# Fitting a minibinder to a Streptomyces helix-turn-helix protein

The binder covers a patch of helices and loops where nonpolar side chains lie among histidines and charged residues. The target is a helix-turn-helix domain-containing protein from Streptomyces, possibly just one domain of it, and the 93-residue minibinder meets it with β-strands and a loop. All structures and changes in binding described here are computed, and none has been checked by measurement.

Target sequence: MSGWIRQLRLERAREQLADPARSDVPVHLVAVRAGFEHHPVFTRAFRSAYGMSARDYRRRALLQETGTDRQTTVDSASTRRRPLPGG

Starting binder: SPEKLRERILKEFEKLRPYMTLSPEELYRIVEKEAKKVAKKYGLRVKARLAKAPGPPVPYARFYDENGNVFYVFLMEINGEPRIHSYLDEPNQ

In silico complex, binder last:
């Protein structure tokens, strides 16, 4: 089986889990959409690739966004690139 | 057991299968109505959502019991096939 395709799917899932705009999307739905129909397969693959569970990864990623204090982000129309290069 | 409850909840949603050709927004309204009925039947709290993931939106319901278990039912396409997919999320498993 091609391991690079699995890694691409895992990285796409990781990116969505870290996205604050998708914080309400259940982890299981992210996994299925990334191509992991069987949750135990996703759980093992994600932990093997990133060293923690998908749920813990999301929580840490979202806490870093909150700890950055997004309330200081300007709301002006000058740049909607306010998701700054973080992370 | 939570596994038996998950199966019962999934079975309650099987009657919605003919509606899976509707738009996600129309299907969501049907899911919301059914989810409320199922929640009352089994004494659960419930939230119905229309997930805005990349690709088509996905109607789903999530039910909560008093032990912290969360039961999901998604009405979505998997590999091009309409599926009613359930998942049990246990707090310390």
């Amino acid at each position: 089986m091609s391991g690079w395709i699995r890694q691409l799917r895992l990285e796409r899932a990781r990116e969505q889990l870290a996205d604050p705009a998708r914080s309400d999307v259940p982890v299981h739905l992210v996994a299925v959409r990334a191509g992991f129909e069987h949750h135990p397969v996703f759980t093992r693959a994600f932990r093997s690739a990133y060293g923690m569970s998908a749920r813990d990864y999301r929580r840490r990623a979202l806490l870093q966004e909150t700890g950055t204090d997004r309330q200081t982000t300007v709301d002006s129309a000058s740049t909607r690139r306010r998701p700054l290069p973080g992370g | 057991s939570p596994e038996k409850l998950r199966e019962r909840i999934l079975k309650e949603f099987e009657k919605l299968r003919p509606y899976m050709t509707l738009s996600p927004e129309e299907l969501y309204r049907i899911v919301e109505k059914e989810a409320k009925k199922v929640a009352k039947k089994y004494g659960l709290r419930v939230k119905a959502r229309l997930a805005k993931a990349p690709g088509p939106p996905v109607p789903y319901a999530r039910f909560y019991d008093e032990n912290g278990n969360v039961f999901y039912v998604f009405l979505m396409e998997i590999n091009g096939e309409p599926r009613i997919h359930s998942y049990l999320d246990e707090p310390n498993q």

On the target, Q16, H28, L29, V32, R33, H39 and R55 lie in helices, while R22, D24, V25, P26 and E37 lie in loops. Every substitution is in the binder. Each mutant is made from and compared with the working design, the best one so far.

## 1. What does Y87R/D89E do?

Predicted binding is weaker. On strand 4, Y87 lies against target H28 and H39 and hydrogen-bonds to the latter, while D89 forms a salt bridge with target R55. The mutant cannot be placed reliably. Arginine gives up the aromatic ring and glutamate lengthens the acidic side chain, but their effects cannot be separated here.

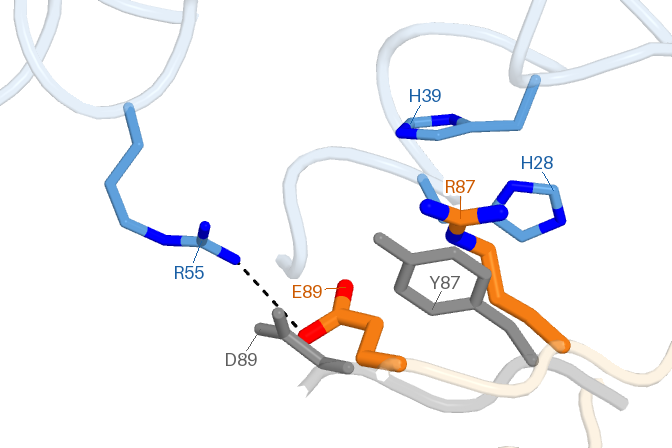
Y87R/D89E with target H28, H39 and R55, showing old side chains in gray, new ones in orange and target residues in blue. Here and below, any dashes link polar atoms that lie close in one sampled model; some don't hold up in repeat predictions, and the text doesn't count them.

## 2. How does K52E fare?

It comes out ahead in the prediction and becomes the working design. In the loop, K52 only grazes target R22, and E52 grazes both R22 and V25. Swapping a positive charge for a negative one near an arginine plausibly helps, although no salt bridge appears.

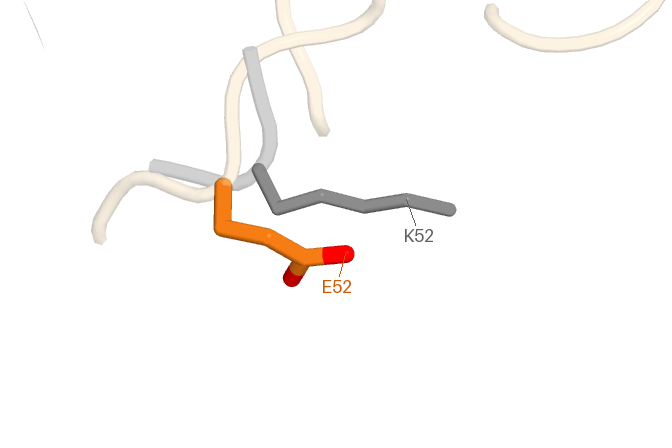
K52E, with no target residue near enough to be drawn.

## 3. What happens with I78V?

The result is a predicted loss. I78, on strand 3, rests against target V32 and E37, whereas the valine mutant has no dependable placement. Valine is one carbon shorter and might reach that surface less well, though this is only an inference.

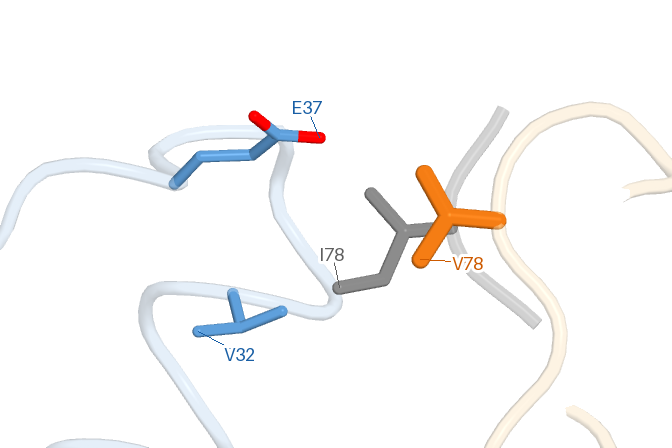
I78V laid onto the earlier design's pose, with target V32 and E37.

## 4. Where does P56E/I78A rank?

It ranks far lower, and its position on the target is uncertain. The backbone of loop residue P56 hydrogen-bonds to target R33, and I78 meets target V32 and E37. Glutamate may loosen the loop, while alanine removes most of a nonpolar side chain. Either could contribute.

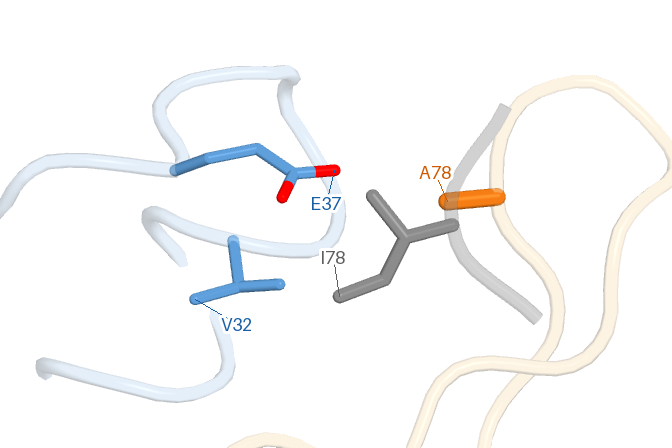
I78A with target V32 and E37.

## 5. What is the effect of Y87D?

The mutant falls behind in the prediction. The ring of Y87 sits against target H28 and H39, but with aspartate the complex is not modelled with confidence. A short, charged side chain probably cannot replace a broad ring beside these histidines.

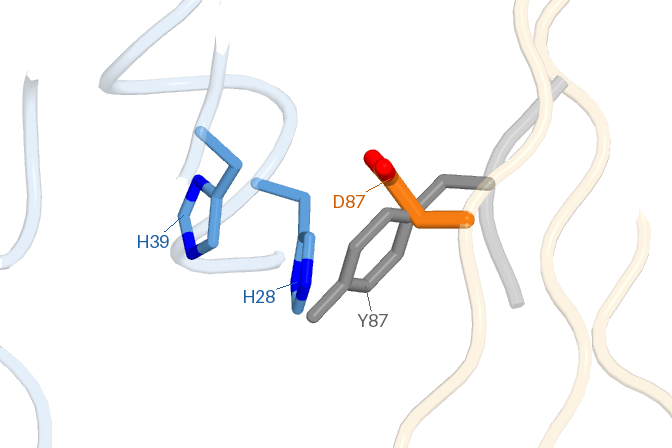
Y87D with target H28 and H39.

## 6. What does P57T change?

Predicted binding is much weaker, with no reliable arrangement of the two proteins. P57 only brushes target R33, so its contacts do not explain a loss this large. Proline restricts the backbone and may hold the loop in a useful shape.

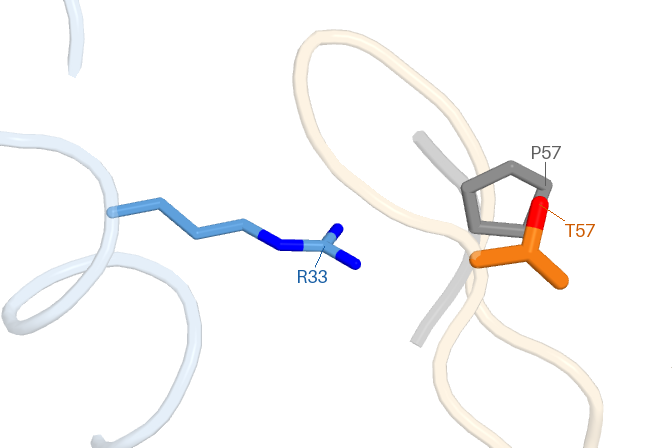
P57T with target R33.

## 7. How does Y72Q compare?

It brings a large predicted loss. Y72, on strand 3, lies against target P26, and the glutamine mutant finds no convincing fit. Aromatic rings make good partners for proline, and a flexible polar amide likely offers a poorer surface.

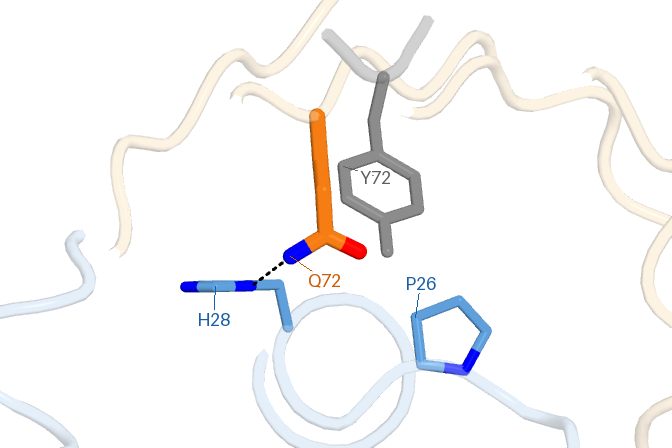
Y72Q with target P26 and H28.

## 8. What comes of P56A/Y87E?

The pair comes out far behind in the prediction. It alters both the proline whose backbone bonds to target R33 and the tyrosine that covers target H28 and H39. The mutant's placement is too uncertain to show which contacts survive.

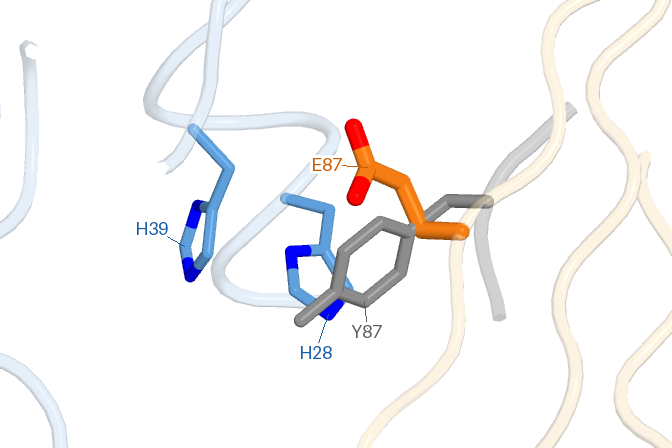
Y87E with target H28 and H39.

## 9. What does Y87E do alone?

It ranks lower, again without a trustworthy fit. Like aspartate, glutamate probably lacks the flat surface that tyrosine presents to target H28 and H39. The drop is smaller than with P56A/Y87E, suggesting that P56A adds a cost in that pair.

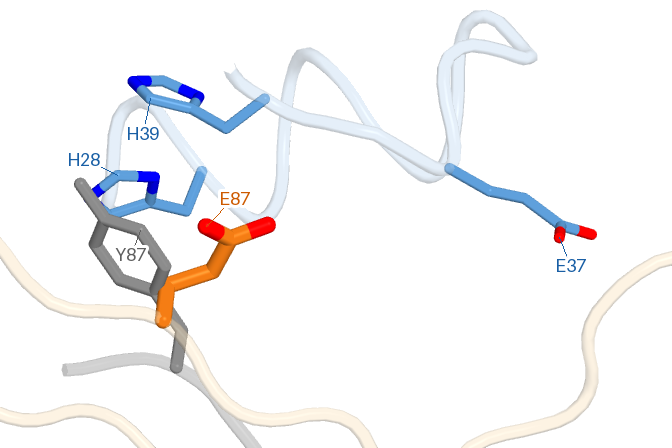
Y87E with target H28, E37 and H39.

## 10. And P56E by itself?

Predicted binding weakens, and the binder's placement becomes unclear. P56 bonds to target R33 through its backbone, so proline's rigidity may matter more than an opposite charge near that arginine. P56E/I78A falls further, which suggests that alanine at 78 also costs something there.

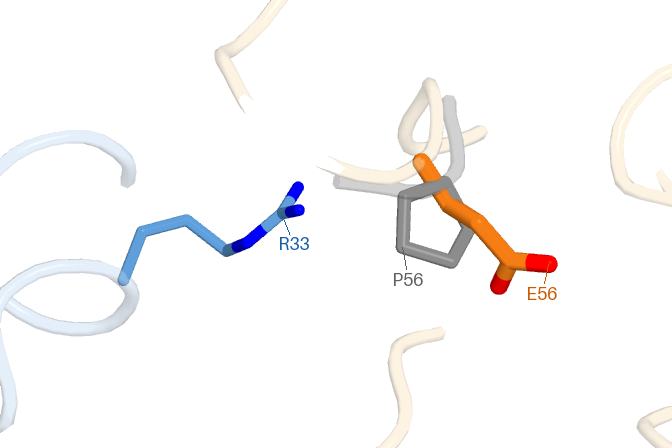
P56E with target R33.

## 11. What happens with I78N?

The prediction is essentially unchanged, and the working design keeps I78. Where isoleucine presses against target V32 and E37, asparagine only skims V32. Elsewhere, binder D89 gains a hydrogen bond to target H28, which may compensate. The contacts do not settle why asparagine is tolerated when valine is not.

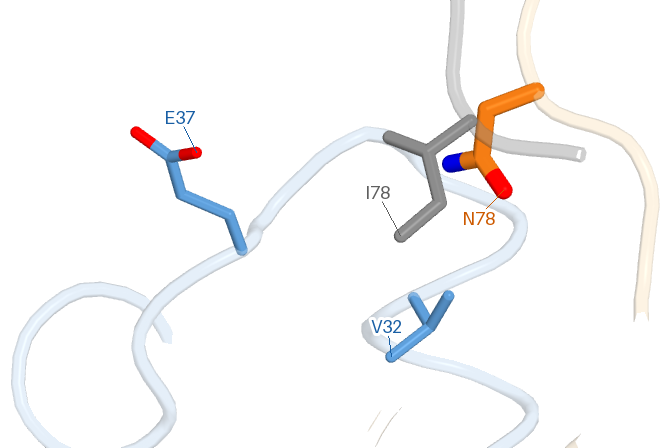
I78N with target V32 and E37.

## 12. How does Y60M/I78E fare?

It ranks much lower and cannot be positioned with confidence. Y60, on strand 2, leans on target P26, and methionine removes that ring. Glutamate at 78 would put a negative charge near target V32 and the acidic E37. Both are plausible costs, but neither is isolated.

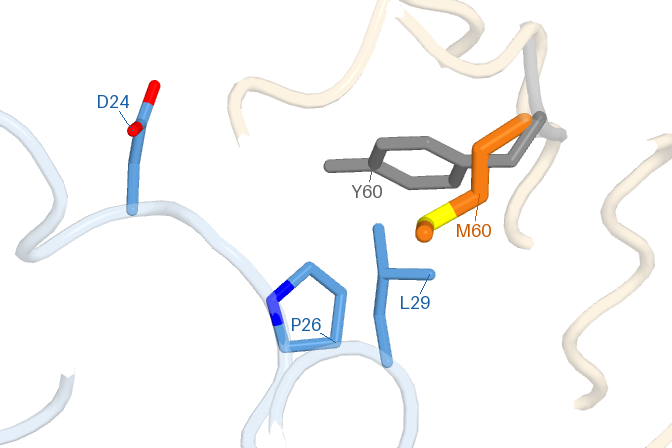
Y60M laid onto the earlier design's pose, with target D24, P26 and L29.

## 13. What is the effect of R83P/Q93R?

The predicted loss is large, and no reliable complex emerges. R83, on strand 4, forms a salt bridge with target E37, while the backbone of terminal Q93 hydrogen-bonds to target R55. Proline removes the charge and may distort the strand, and arginine at 93 could repel R55. The share of each is unknown.

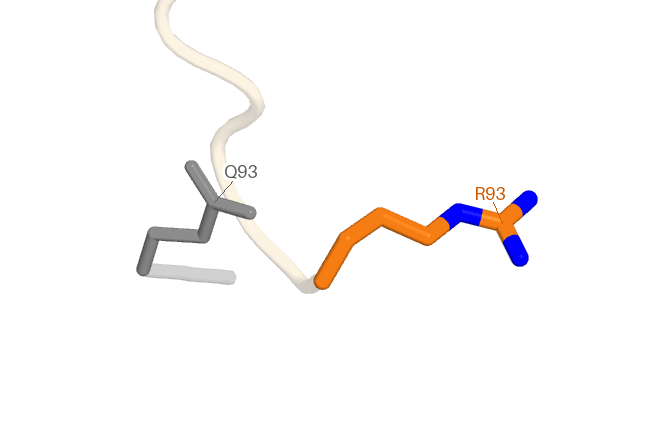
Q93R laid onto the earlier design's pose, with no target residue near enough to be drawn.

## 14. Where does F74L rank?

It comes out behind in the prediction. From strand 3, F74 spans target P26, H28 and L29, whereas the leucine mutant has no clear placement. Leucine is nonpolar too, so the ring's size and flat shape probably matter.

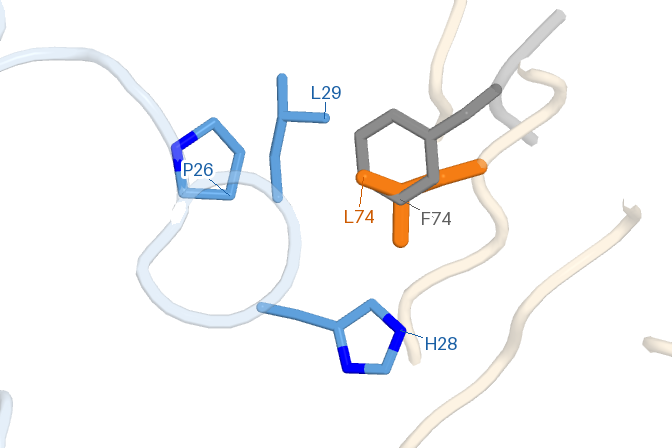
F74L with target P26, H28 and L29.

## 15. What does A53L do?

Predicted binding is much stronger, and this mutant becomes the working design, retaining K52E. In the loop, A53 makes only glancing contact with target R22 and R33. Leucine settles against target V25, L29 and R33, apparently filling nonpolar space that alanine leaves open.

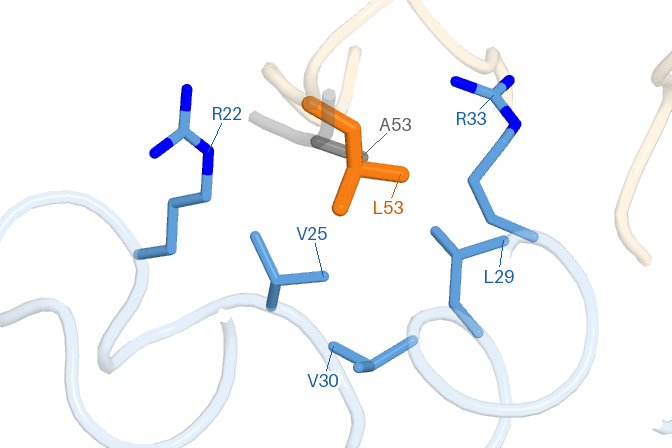
A53L with target R22, V25, L29, V30 and R33.

## 16. What comes of R8E/H85L?

The pair gives a predicted gain, and both substitutions join the working design. Position 8, in helix 1, has no lasting target contact before or after. On strand 4, H85 hydrogen-bonds to target H28, whereas L85 rests against target V32.

Binder Y87 also gains contact with V32 and a hydrogen bond to the backbone of target E37, and binder D89 bonds to H28. In exchange, binder M76 loses contact with target R33, I78 leaves V32, and N79 loses its hydrogen bond to E37. The rearrangement suggests a better fit around V32, but neither substitution is tested alone.

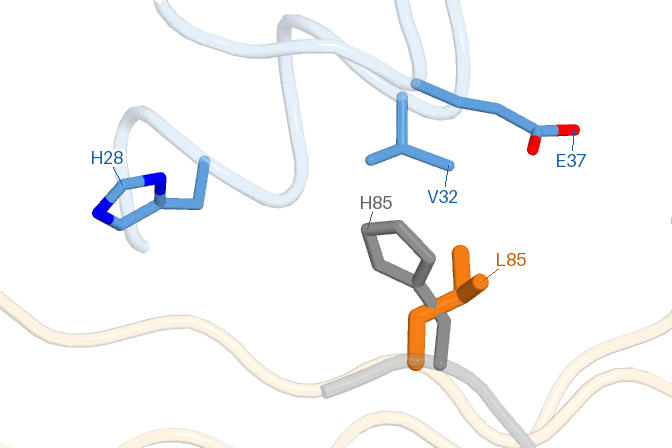
H85L with target H28, V32 and E37.

## 17. What does P54L change?

The mutant ranks lower. P54, in the loop, touches target Q16 and R22 and hydrogen-bonds through its backbone to target R33. Leucine keeps the R22 contact and the hydrogen bond but loses Q16, suggesting that the compact proline ring fits this spot better.

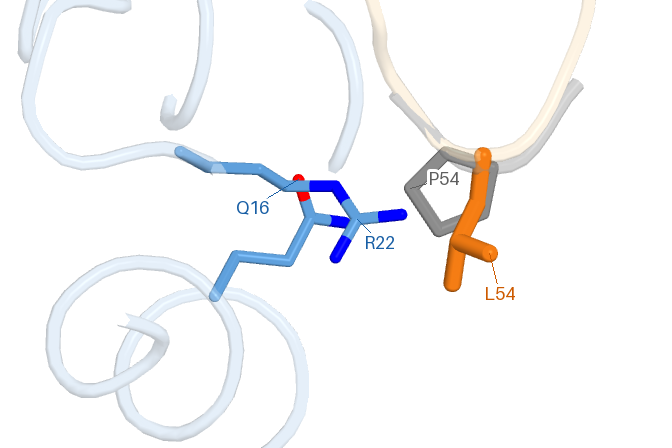
P54L with target Q16 and R22.

## 18. How does F74M/Q93L compare?

It falls far behind in the prediction. Methionine at 74 keeps target L29 but loses P26 and H28. Binder D89 also loses its hydrogen bond to H28, while I78 regains target V32. Position 93 now has no steady contact as either residue, so the missing ring is the likelier cause, though this is unproven.

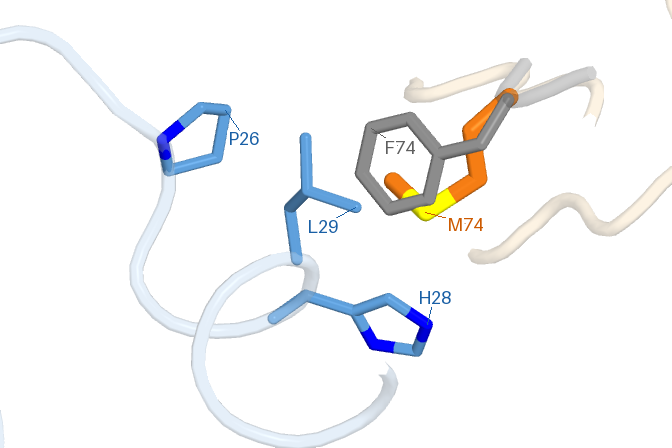
F74M with target P26, H28 and L29.

## 19. What happens with F74W?

Predicted binding is much weaker. Tryptophan keeps target H28 and L29 and reaches V32, but loses P26. Binder Y60 gains contact with target L29, and M76 with target R33. However, binder L85 and Y87 both lose V32, and Y87 loses its bond to the backbone of target E37. The larger ring seems to displace its neighbors, so being aromatic is not enough.

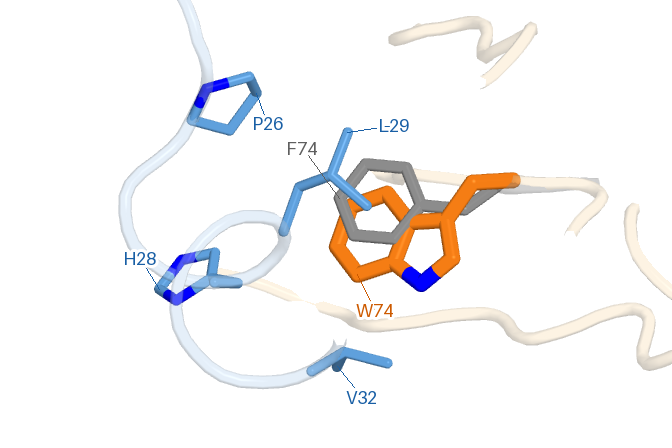
F74W with target P26, H28, L29 and V32.

## Which design comes out best?

The working design from mutant 16 carries R8E/K52E/A53L/H85L. It ranks far higher than the start, and its interface is predicted with confidence.

Final binder: SPEKLREEILKEFEKLRPYMTLSPEELYRIVEKEAKKVAKKYGLRVKARLAELPGPPVPYARFYDENGNVFYVFLMEINGEPRILSYLDEPNQ

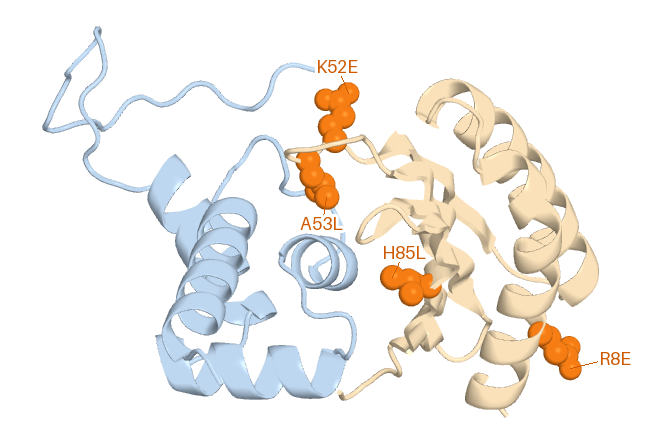
The whole final complex, with the target pale blue, the binder pale orange and side chains that differ from the start as orange spheres.

## What does this target want from a binder?

The predictions favor close nonpolar coverage of target V25, P26, L29 and V32. Leucine at binder position 53 gives the clearest gain. Position 74 favors phenylalanine over both smaller and larger replacements, while tyrosines suit 72, beside target P26, and 87, beside target H28 and H39. Binder V58, Y60, M76 and L85 complete this surface, although the evidence for Y60 and L85 comes from paired substitutions.

In the binder's loop, the predictions favor glutamate at 52, near target R22, and prolines at 54, 56 and 57. Around the nonpolar patch, the final model pairs opposite charges: binder R49 with target D24, R83 with target E37, and D89 with target R55. None of these salt bridges is tested on its own.

The predictions argue against replacing the loop prolines, putting a charge at 87, or giving up the rings at 72 and 74. Position 78 is less clear-cut: asparagine is tolerated, but valine and the pairs containing alanine or glutamate rank lower than isoleucine.